User: How can an antibody grip a site that mixes exposed leucines, glycine-containing loops and positively charged side chains? It has to cover the nonpolar surface without stranding polar groups away from water. The target is a KTSC domain-containing protein from Gammaproteobacteria, and the binder is an antibody Fv.

Target: MKPHSIDSSIFSLVRYDATSGLLELEYINGSSRRWLGVPVRVYHTFCRARDPDAFFRSCIDGHYTSLRGKLTF

Starting binder: VH: QVQLVQSGAEVKKPGASVKVSCKASGYTFTPDIINWVRQATGQGLEWMGWISLNNGFKGYAQKFQGRVTMTRNTSISTAYMELSSLRSEDTAVYYCARLNTKSEEASFAYWGQGTTVTVSS VL: QSVLTQPPSVSAAPGQKVTISCSGSSSIMRQYGVSWYQQLPGTAPKLLIYDDNKRPSGIPDRFSGSKSGTSATLGITGLQTGDEADYYCGTDGDSPYTLVVFGGGTKLTVL

This is the structural model for those sequences.
């Protein structure tokens, strides 16, 4: 997966694998979270969103099976 | 109460295919994944892959690429695992399982009862 | 390519304590919670421990889990003959093509 930067106050990088729908979001503090089964259309919309943080909260978080990333606490 | 109920035992000849079903019941349909795990007699657990019941996304262990196909029917909350070109070393108990390790509540791993597949001439 | 290593067998007398180890790479052991499963003969595995040290409801407190560095440990006190089983550690893997990783299993014999 190639990382892409995103204009966000929360996230620094996004990674996506279209075959599995794996979406990985890296927080600015270096921790990350992953979701499985994210459709490519949702990934593209997220990357183009005017407000990626709002899109994440309303359309990604809680909508797909999440996996543990690096511990932040 | 969550249950994963699998189809019955199968006896197959080498070169054939087998398709095992796994019906999820006892909870609201959610964006969960089903894992497939097998275990040959006297051997350890071997992860084969996963499928999302919601949207059909999947991932297979490299060992099974080209021989395994995982599918689902969302209207009956059922996942399927099909293994082709069977060999004697595919003789095993095949499990479906929900193996989530994180939950706000103590979410438990749920295993199907297992499906014995015997490959013999 | 994460591999979880367990001893192939352990044994102890009824009433004693036993521990079972599970070691793996830094990449998975430091980032993901470890689960432990009990498999009694002829049955599906059953979850004993999740997130390194948490017990599901119904699992007695004589089963415990811990993790230090790249090694996790299942502890069983007050051993009973009914504890004779295979024990597996497991965790999330690094990729959707190795999503779940299991240890090789440890056979516990109660003598």
């Amino acid at each position: 997966m190639k990382p892409h930067s995103i204009d966000s106050s929360i996230f620094s990088l996004v990674r996506y694998d279209a075959t599995s729908g794996l979406l990985e979001l890296e927080y600015i503090n270096g921790s990350s979270r992953r979701w499985l089964g994210v459709p490519v259309r949702v990934y593209h919309t997220f990357c183009r969103a005017r407000d990626p943080d709002a899109f994440f909260r309303s359309c990604i978080d809680g909508h797909y099976t999440s996996l543990r990333g690096k511990l932040t606490f | 109460q969550v249950q994963l109920v699998q189809s019955g035992a199968e006896v197959k000849k080498p070169g054939a295919s087998v398709k095992v079903s796994c019906k999820a019941s006892g909870y609201t349909f959610t964006p969960d994944i089903i894992n497939w795990v097998r275990q040959a007699t006297g051997q350890g657990l071997e992860w084969m892959g996963w499928i999302s019941l919601n949207n059909g996304f999947k991932g297979y262990a490299q060992k099974f690429q080209g021989r395994v196909t995982m599918t689902r029917n969302t209207s009956i909350s059922t996942a399927y695992m099909e293994l082709s070109s069977l060999r004697s070393e595919d003789t095993a108990v095949y499990y479906c399982a929900r193996l989530n390790t994180k939950s706000e509540e103590a979410s438990f791993a749920y295993w199907g009862q297992g499906t014995t597949v015997t490959v013999s001439s | 390519q994460s591999v979880l290593t367990q001893p192939p067998s352990v044994s102890a007398a009824p009433g004693q304590k036993v521990t079972i180890s599970c070691s793996g790479s830094s990449s998975i052991m430091r980032q993901y919670g470890v689960s432990w499963y009990q498999q009694l003969p002829g049955t599906a595995p059953k979850l004993l421990i999740y997130d390194d040290n948490k017990r599901p409801s119904g699992i007695p407190d004589r089963f415990s889990g811990s993790k230090s560095g790249t090694s996790a440990t299942l502890g069983i006190t007050g051993l009973q003959t009914g504890d004779e089983a295979d024990y597996y550690c497991g965790t999330d893997g690094d990729s959707p093509y190795t999503l779940v990783v299991f240890g090789g299993g440890t056979k516990l014999t109660v003598l």

Advisor: In the starting model, VH I33, VH W50 and VL L99 gather around target L36, VH F57 lies against the loops bearing target G21 and G37, and VL D51 forms a salt bridge with target R68. None of these binders has been made or assayed, so structures and outcomes alike are computed. Numbering runs sequentially along each chain, and binder residues carry a VH or VL label.

User: Does VH P31H impair binding to the target?

Advisor: No, predicted binding is left intact. This CDR-H1 residue hydrogen bonds to target T65 through its backbone, and histidine keeps that bond, which may be why the side chain matters little. The starting binder remains the best design so far.

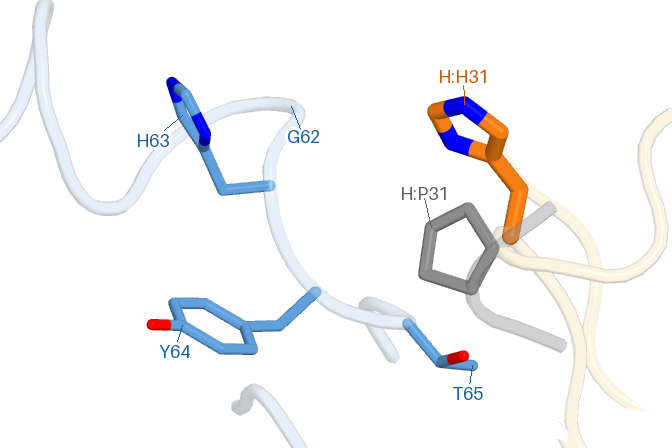
VH P31H is shown near target H63, Y64 and T65, with the old side chain gray, the new one orange and target residues blue. The close-ups each come from a single predicted structure, whose polar contacts are dashed; some don't hold up in repeat predictions, and the text doesn't count them.

User: Is VH W50S/VL R30K harmful or helpful to the complex?

Advisor: Harmful, by prediction, and both edits are dropped. VH W50 in CDR-H2 rests against target S20 and L36, while VL R30 in CDR-L1 only grazes target L71. The edited binder cannot be placed reliably. Losing the large ring is the likelier cause, though the pair does not isolate it.

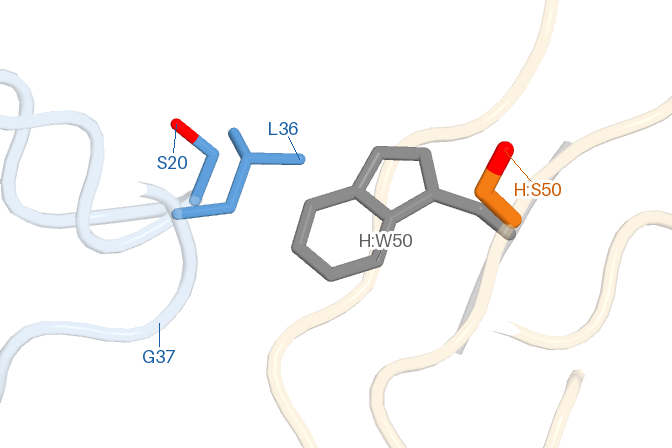
VH W50S is laid onto the earlier design's pose beside target S20, L36 and G37.

User: What would you anticipate from VL L99Y?

Advisor: A decline in predicted binding, so leucine stays. From CDR-L3 it meets target L36 and L67, a nonpolar patch. Tyrosine's bulk or hydroxyl may suit that patch poorly, but there is no dependable model of its contacts.

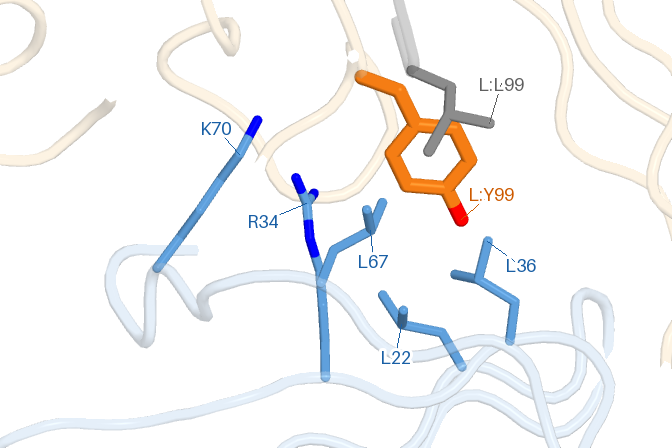
VL L99Y appears with target L22, R34, L36 and L67.

User: Is binding lower or higher after VH K58R/VL P96I?

Advisor: Higher, as computed, making this the best design so far. VH 58 in CDR-H2 only skims target T19 and S20 either way. VL 96 in CDR-L3 trades target S20 and L22 for K70. Elsewhere, VH E105 gains a salt bridge with target R68, while VL Y97 loses its hydrogen bond to target D17, and packing lapses between VH F57 and target T19 and between VL Y32 and target R34. Removing proline may let the loop resettle, but neither edit can be credited alone.

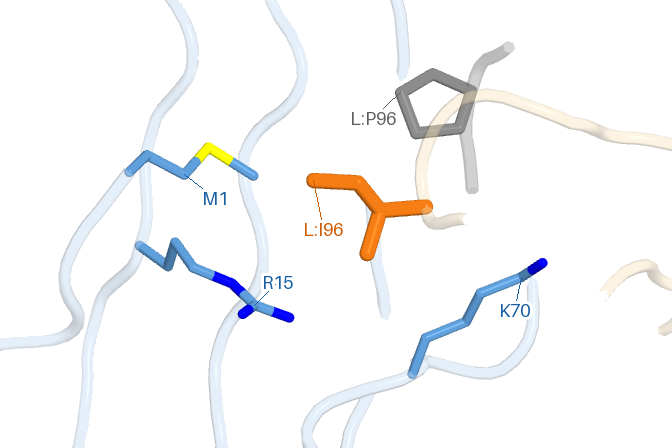
VL P96I is shown near target M1, R15 and K70, with the old binder laid onto the new pose.

User: Does VH F57Q give the target a stronger partner than the best design so far?

Advisor: No, a far weaker one is predicted, and the edit is discarded. The CDR-H2 phenylalanine covers target S20, G21, G37, V38 and P39, whereas glutamine yields no trustworthy arrangement. Glycines leave backbone exposed, and a flat ring probably covers it better than a flexible polar chain.

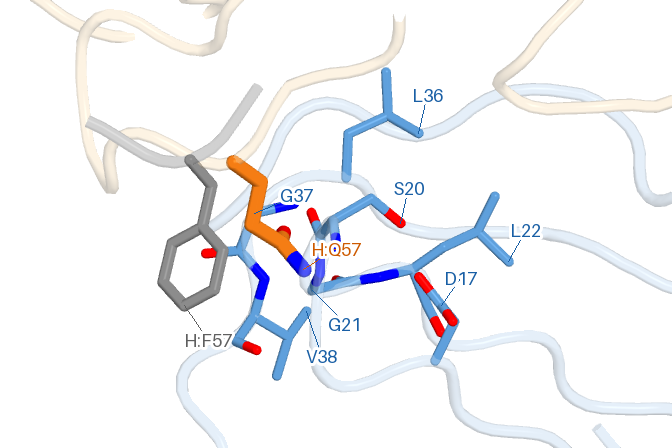
VH F57Q is overlaid on the earlier design's pose near target S20, G21, G37 and V38.

User: Does VH W50F impair binding?

Advisor: Yes, predicted binding is severely impaired, so tryptophan stays. It lies against target S20 and L36, and with phenylalanine the binder's placement becomes uncertain. An aromatic ring alone seems insufficient here.

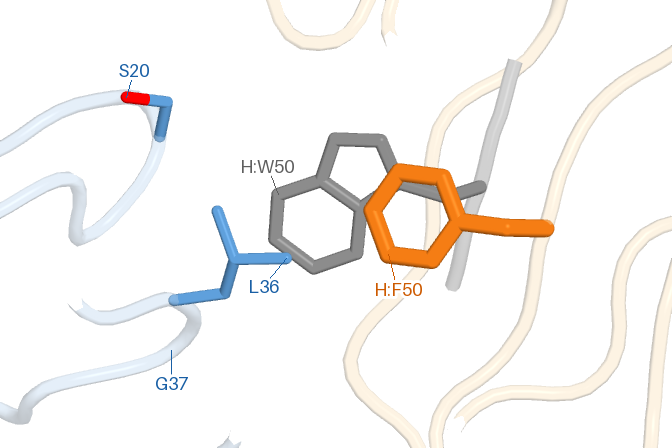
VH W50F is drawn with target S20, L36 and G37.

User: Is VL D94N harmful or helpful?

Advisor: Helpful, in the prediction, and it joins the best design so far. Aspartate at this CDR-L3 position hardly reaches target K70. Asparagine settles against target T72 and hydrogen bonds to both its side chain and its backbone, while VL Y32 shifts its packing from target K70 to G69. An amide can donate hydrogen bonds as well as accept them, which plausibly explains the gain.

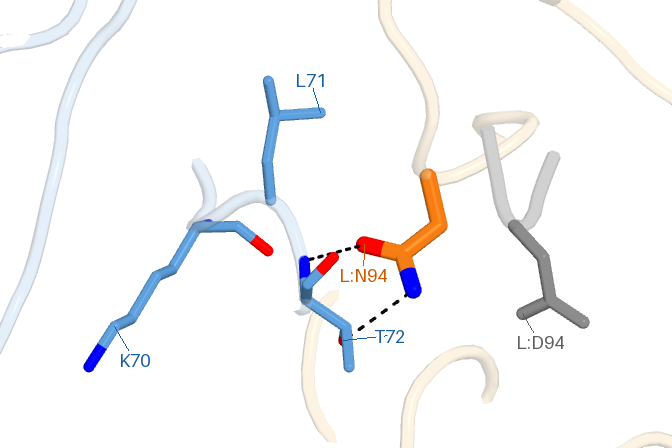
VL D94N appears beside target K70, L71 and T72.

User: What outcome would you expect from VH I33W?

Advisor: A steep decline in modelled binding, so it is not kept. The CDR-H1 isoleucine touches target L36 and T65. Tryptophan touches L36 and G37 instead, and VH N55 loses its hydrogen bond to the target G37 backbone. The larger ring probably crowds that neighbouring interaction.

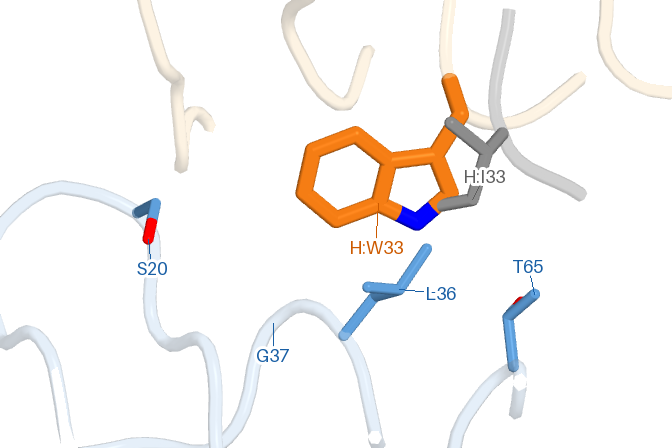
VH I33W is shown among target S20, L36, G37 and T65.

User: Is binding lower or higher after VL Y32V?

Advisor: Neither; it is predicted to be essentially the same, and tyrosine stays. In CDR-L1, tyrosine leans on target G69 and hydrogen bonds to the K70 backbone, while valine makes no lasting contact. New interactions may compensate: VL N94 adds hydrogen bonds to the backbone of target K70 and T72, and VH P31 meets target Y64.

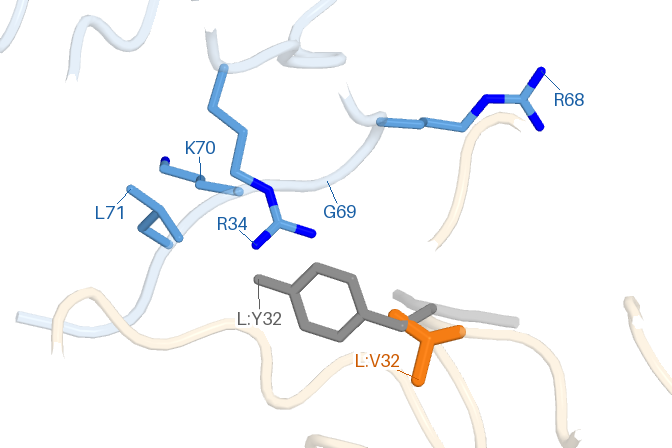
VL Y32V is drawn near target R34, G69 and K70.

User: Does VH F57Y make a stronger partner for the target?

Advisor: Yes, a stronger one by prediction, and it becomes the best design so far. The ring still covers target S20, G21, G37 and P39, and tyrosine adds a hydrogen bond to the target V40 backbone. VH P31 also gains contact with target Y64. The hydroxyl seems to supply a polar anchor without sacrificing the ring's fit.

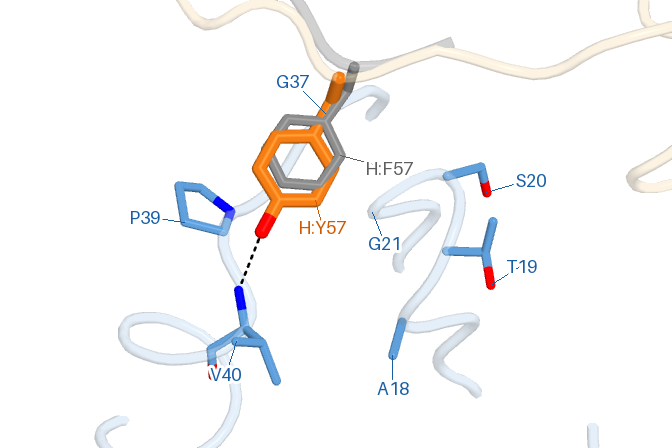
VH F57Y appears with target S20, G21, G37, P39 and V40.

User: Does VH E104D impair binding?

Advisor: No, computed binding holds about level, and glutamate is retained. Both acids at this CDR-H3 position form a salt bridge with target R33, rest against R68 and pair backbone to backbone with it. The shorter aspartate gives up a hydrogen bond to target S66 but adds packing with R33. VL Q31 gains a hydrogen bond to target R68 as VL N94 loses one to the target T72 backbone. Keeping the charge and backbone pairing may be enough.

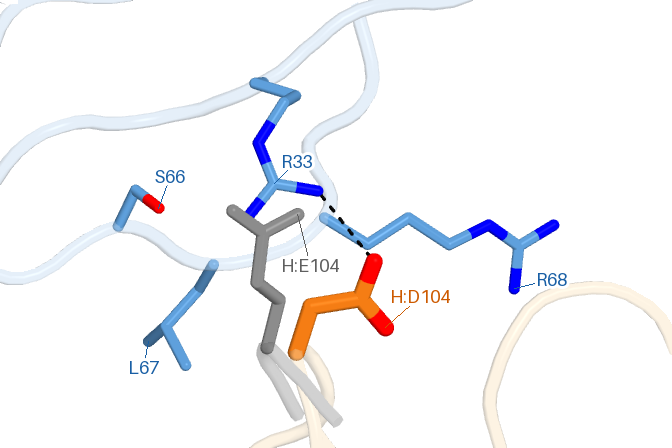
VH E104D is shown beside target R33, S66 and R68.

User: In the present design, is VH W50F harmful or helpful?

Advisor: Very harmful again, the prediction says, and it is left out. Tryptophan now spans target S20, L36 and G37, and phenylalanine reaches only the first two. Hydrogen bonds from VH P31 to target T65 and from VL Q31 to target K70 disappear, although VL Q31 and VL Y32 gain packing against K70. Tryptophan's breadth may help seat the whole interface.

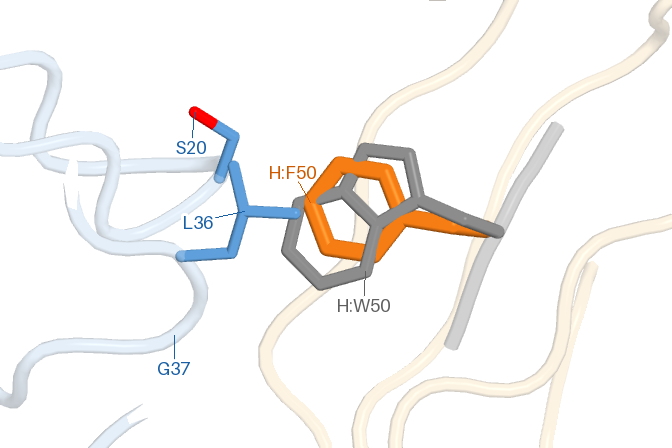
VH W50F appears next to target S20, L36 and G37.

User: What would you anticipate from VL D51T/VL I96F?

Advisor: Essentially no change in predicted binding, so neither is carried forward. VL 51 in CDR-L2 has no persistent target contact at this stage with either residue. At VL 96, isoleucine touches only target L22, while phenylalanine also reaches M1, R15, D17, L71 and F73. VL Q31 gains packing with target K70, but VH P31 loses its bond to target T65. A wider footprint need not bring a benefit.

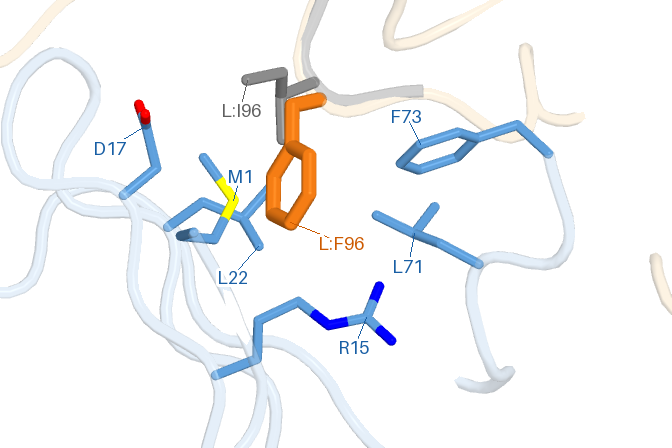
VL I96F is drawn among target M1, R15, D17, L22, L71 and F73.

User: Is binding lower or higher after VH W50M/VL S95D?

Advisor: Much lower, as modelled, and both are dropped. Methionine keeps target L36 but gives up S20 and G37. VL 95 in CDR-L3 stays marginal, brushing target L71 before and K70 after. VL Y32 also loses its packing with target G69, and VL N94 its bond to the target T72 backbone. The result fits the other VH W50 replacements, though the aspartate may contribute.

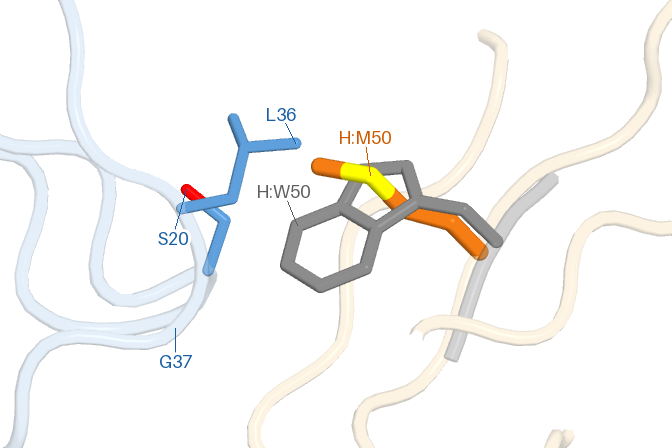
VH W50M is shown with target S20, L36 and G37.

User: Does VH A106K give the target a stronger partner?

Advisor: No, a much weaker one is expected, so alanine stays. In CDR-H3 it only just reaches target L67. Lysine presses against L67 and hydrogen bonds to the target R68 backbone, but brings its positive charge close to target R34. Repulsion probably outweighs the added contacts.

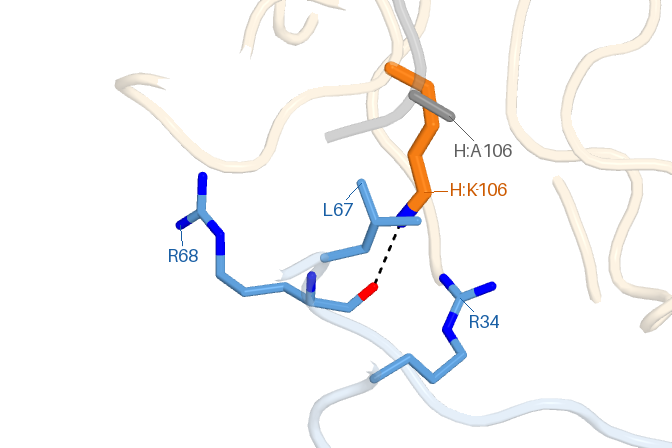
VH A106K appears near target R34, L67 and R68.

User: Does VH Y57K/VH E104W impair binding?

Advisor: Yes, predicted binding suffers greatly, and neither is kept. At VH 57, lysine still touches target S20, G21 and G37, but loses P39 and bonds to the backbone of A18 instead of V40. At VH 104, tryptophan keeps the backbone pairing with target R68 and lies against R33, but forfeits the salt bridge, the S66 hydrogen bond and the R68 packing. Either edit, or both, could be responsible.

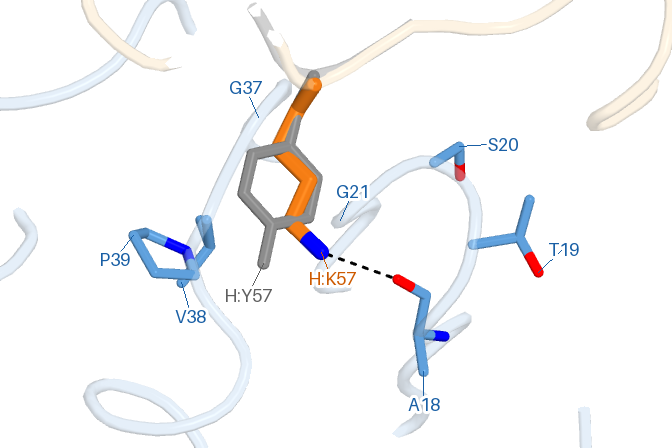
VH Y57K is drawn with target A18, S20, G21, G37, P39 and V40.

User: Is VL L99F harmful or helpful?

Advisor: Neither; it is computed to be roughly neutral, and leucine remains. Both side chains contact target L36 and L67, though VH P31 loses touch with target H63. Since a ring fits, tyrosine's earlier setback may reflect its hydroxyl, although that edit sits in a different background.

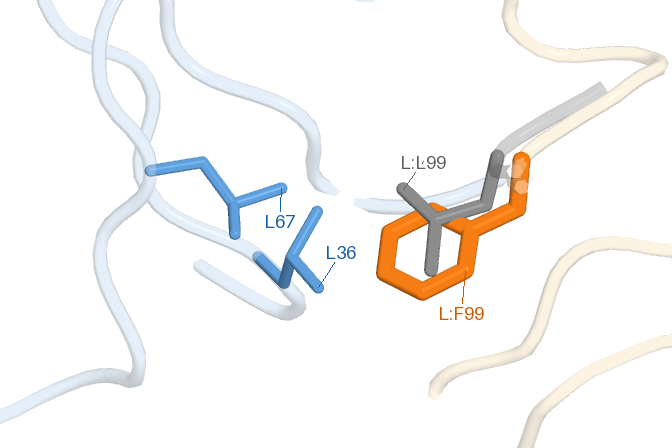
VL L99F is shown beside target L36 and L67.

User: Which design is best overall?

Advisor: The one carrying VH K58R/VH F57Y/VL D94N/VL P96I. It is predicted to bind far better than the start, and its interface is modelled with confidence.

Final binder: VH: QVQLVQSGAEVKKPGASVKVSCKASGYTFTPDIINWVRQATGQGLEWMGWISLNNGYRGYAQKFQGRVTMTRNTSISTAYMELSSLRSEDTAVYYCARLNTKSEEASFAYWGQGTTVTVSS VL: QSVLTQPPSVSAAPGQKVTISCSGSSSIMRQYGVSWYQQLPGTAPKLLIYDDNKRPSGIPDRFSGSKSGTSATLGITGLQTGDEADYYCGTDGNSIYTLVVFGGGTKLTVL

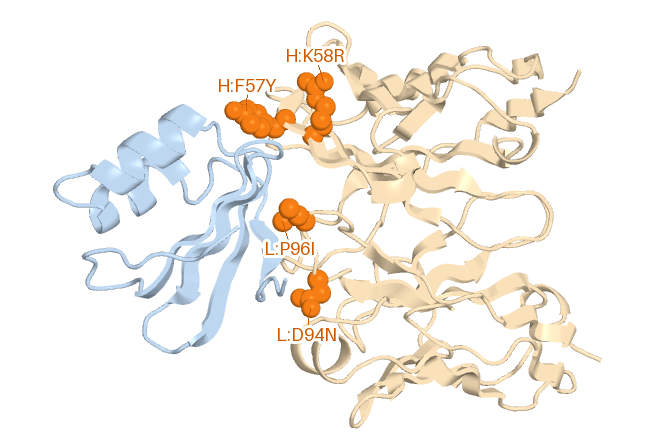
The whole final complex has the target in pale blue and the binder in pale orange, with side chains that differ from the start as orange spheres.

User: What does this target want from a binder?

Advisor: The predictions favor a closely fitted nonpolar core around target L36: tryptophan at VH 50, a compact isoleucine at VH 33, and leucine or phenylalanine at VL 99. Beside it, they favor an aromatic ring at VH 57 over the target's glycines, preferably tyrosine, which also bonds to the target V40 backbone.

Around that core they favor matched polar groups, with asparagine at VL 94 facing target T72 and either acid at VH 104 facing target R33. The final model also pairs VL D92 with target R34, VH N55 with target G37 and the VH P31 backbone with target T65, though no edit isolates those interactions. The side chains at VH 31 and VL 32 appear more forgiving.

The changes to avoid, by these predictions, are shrinking VH W50, removing the ring at VH 57, putting tryptophan at VH 33 or tyrosine at VL 99, and placing a positive charge at VH 106 near target R34.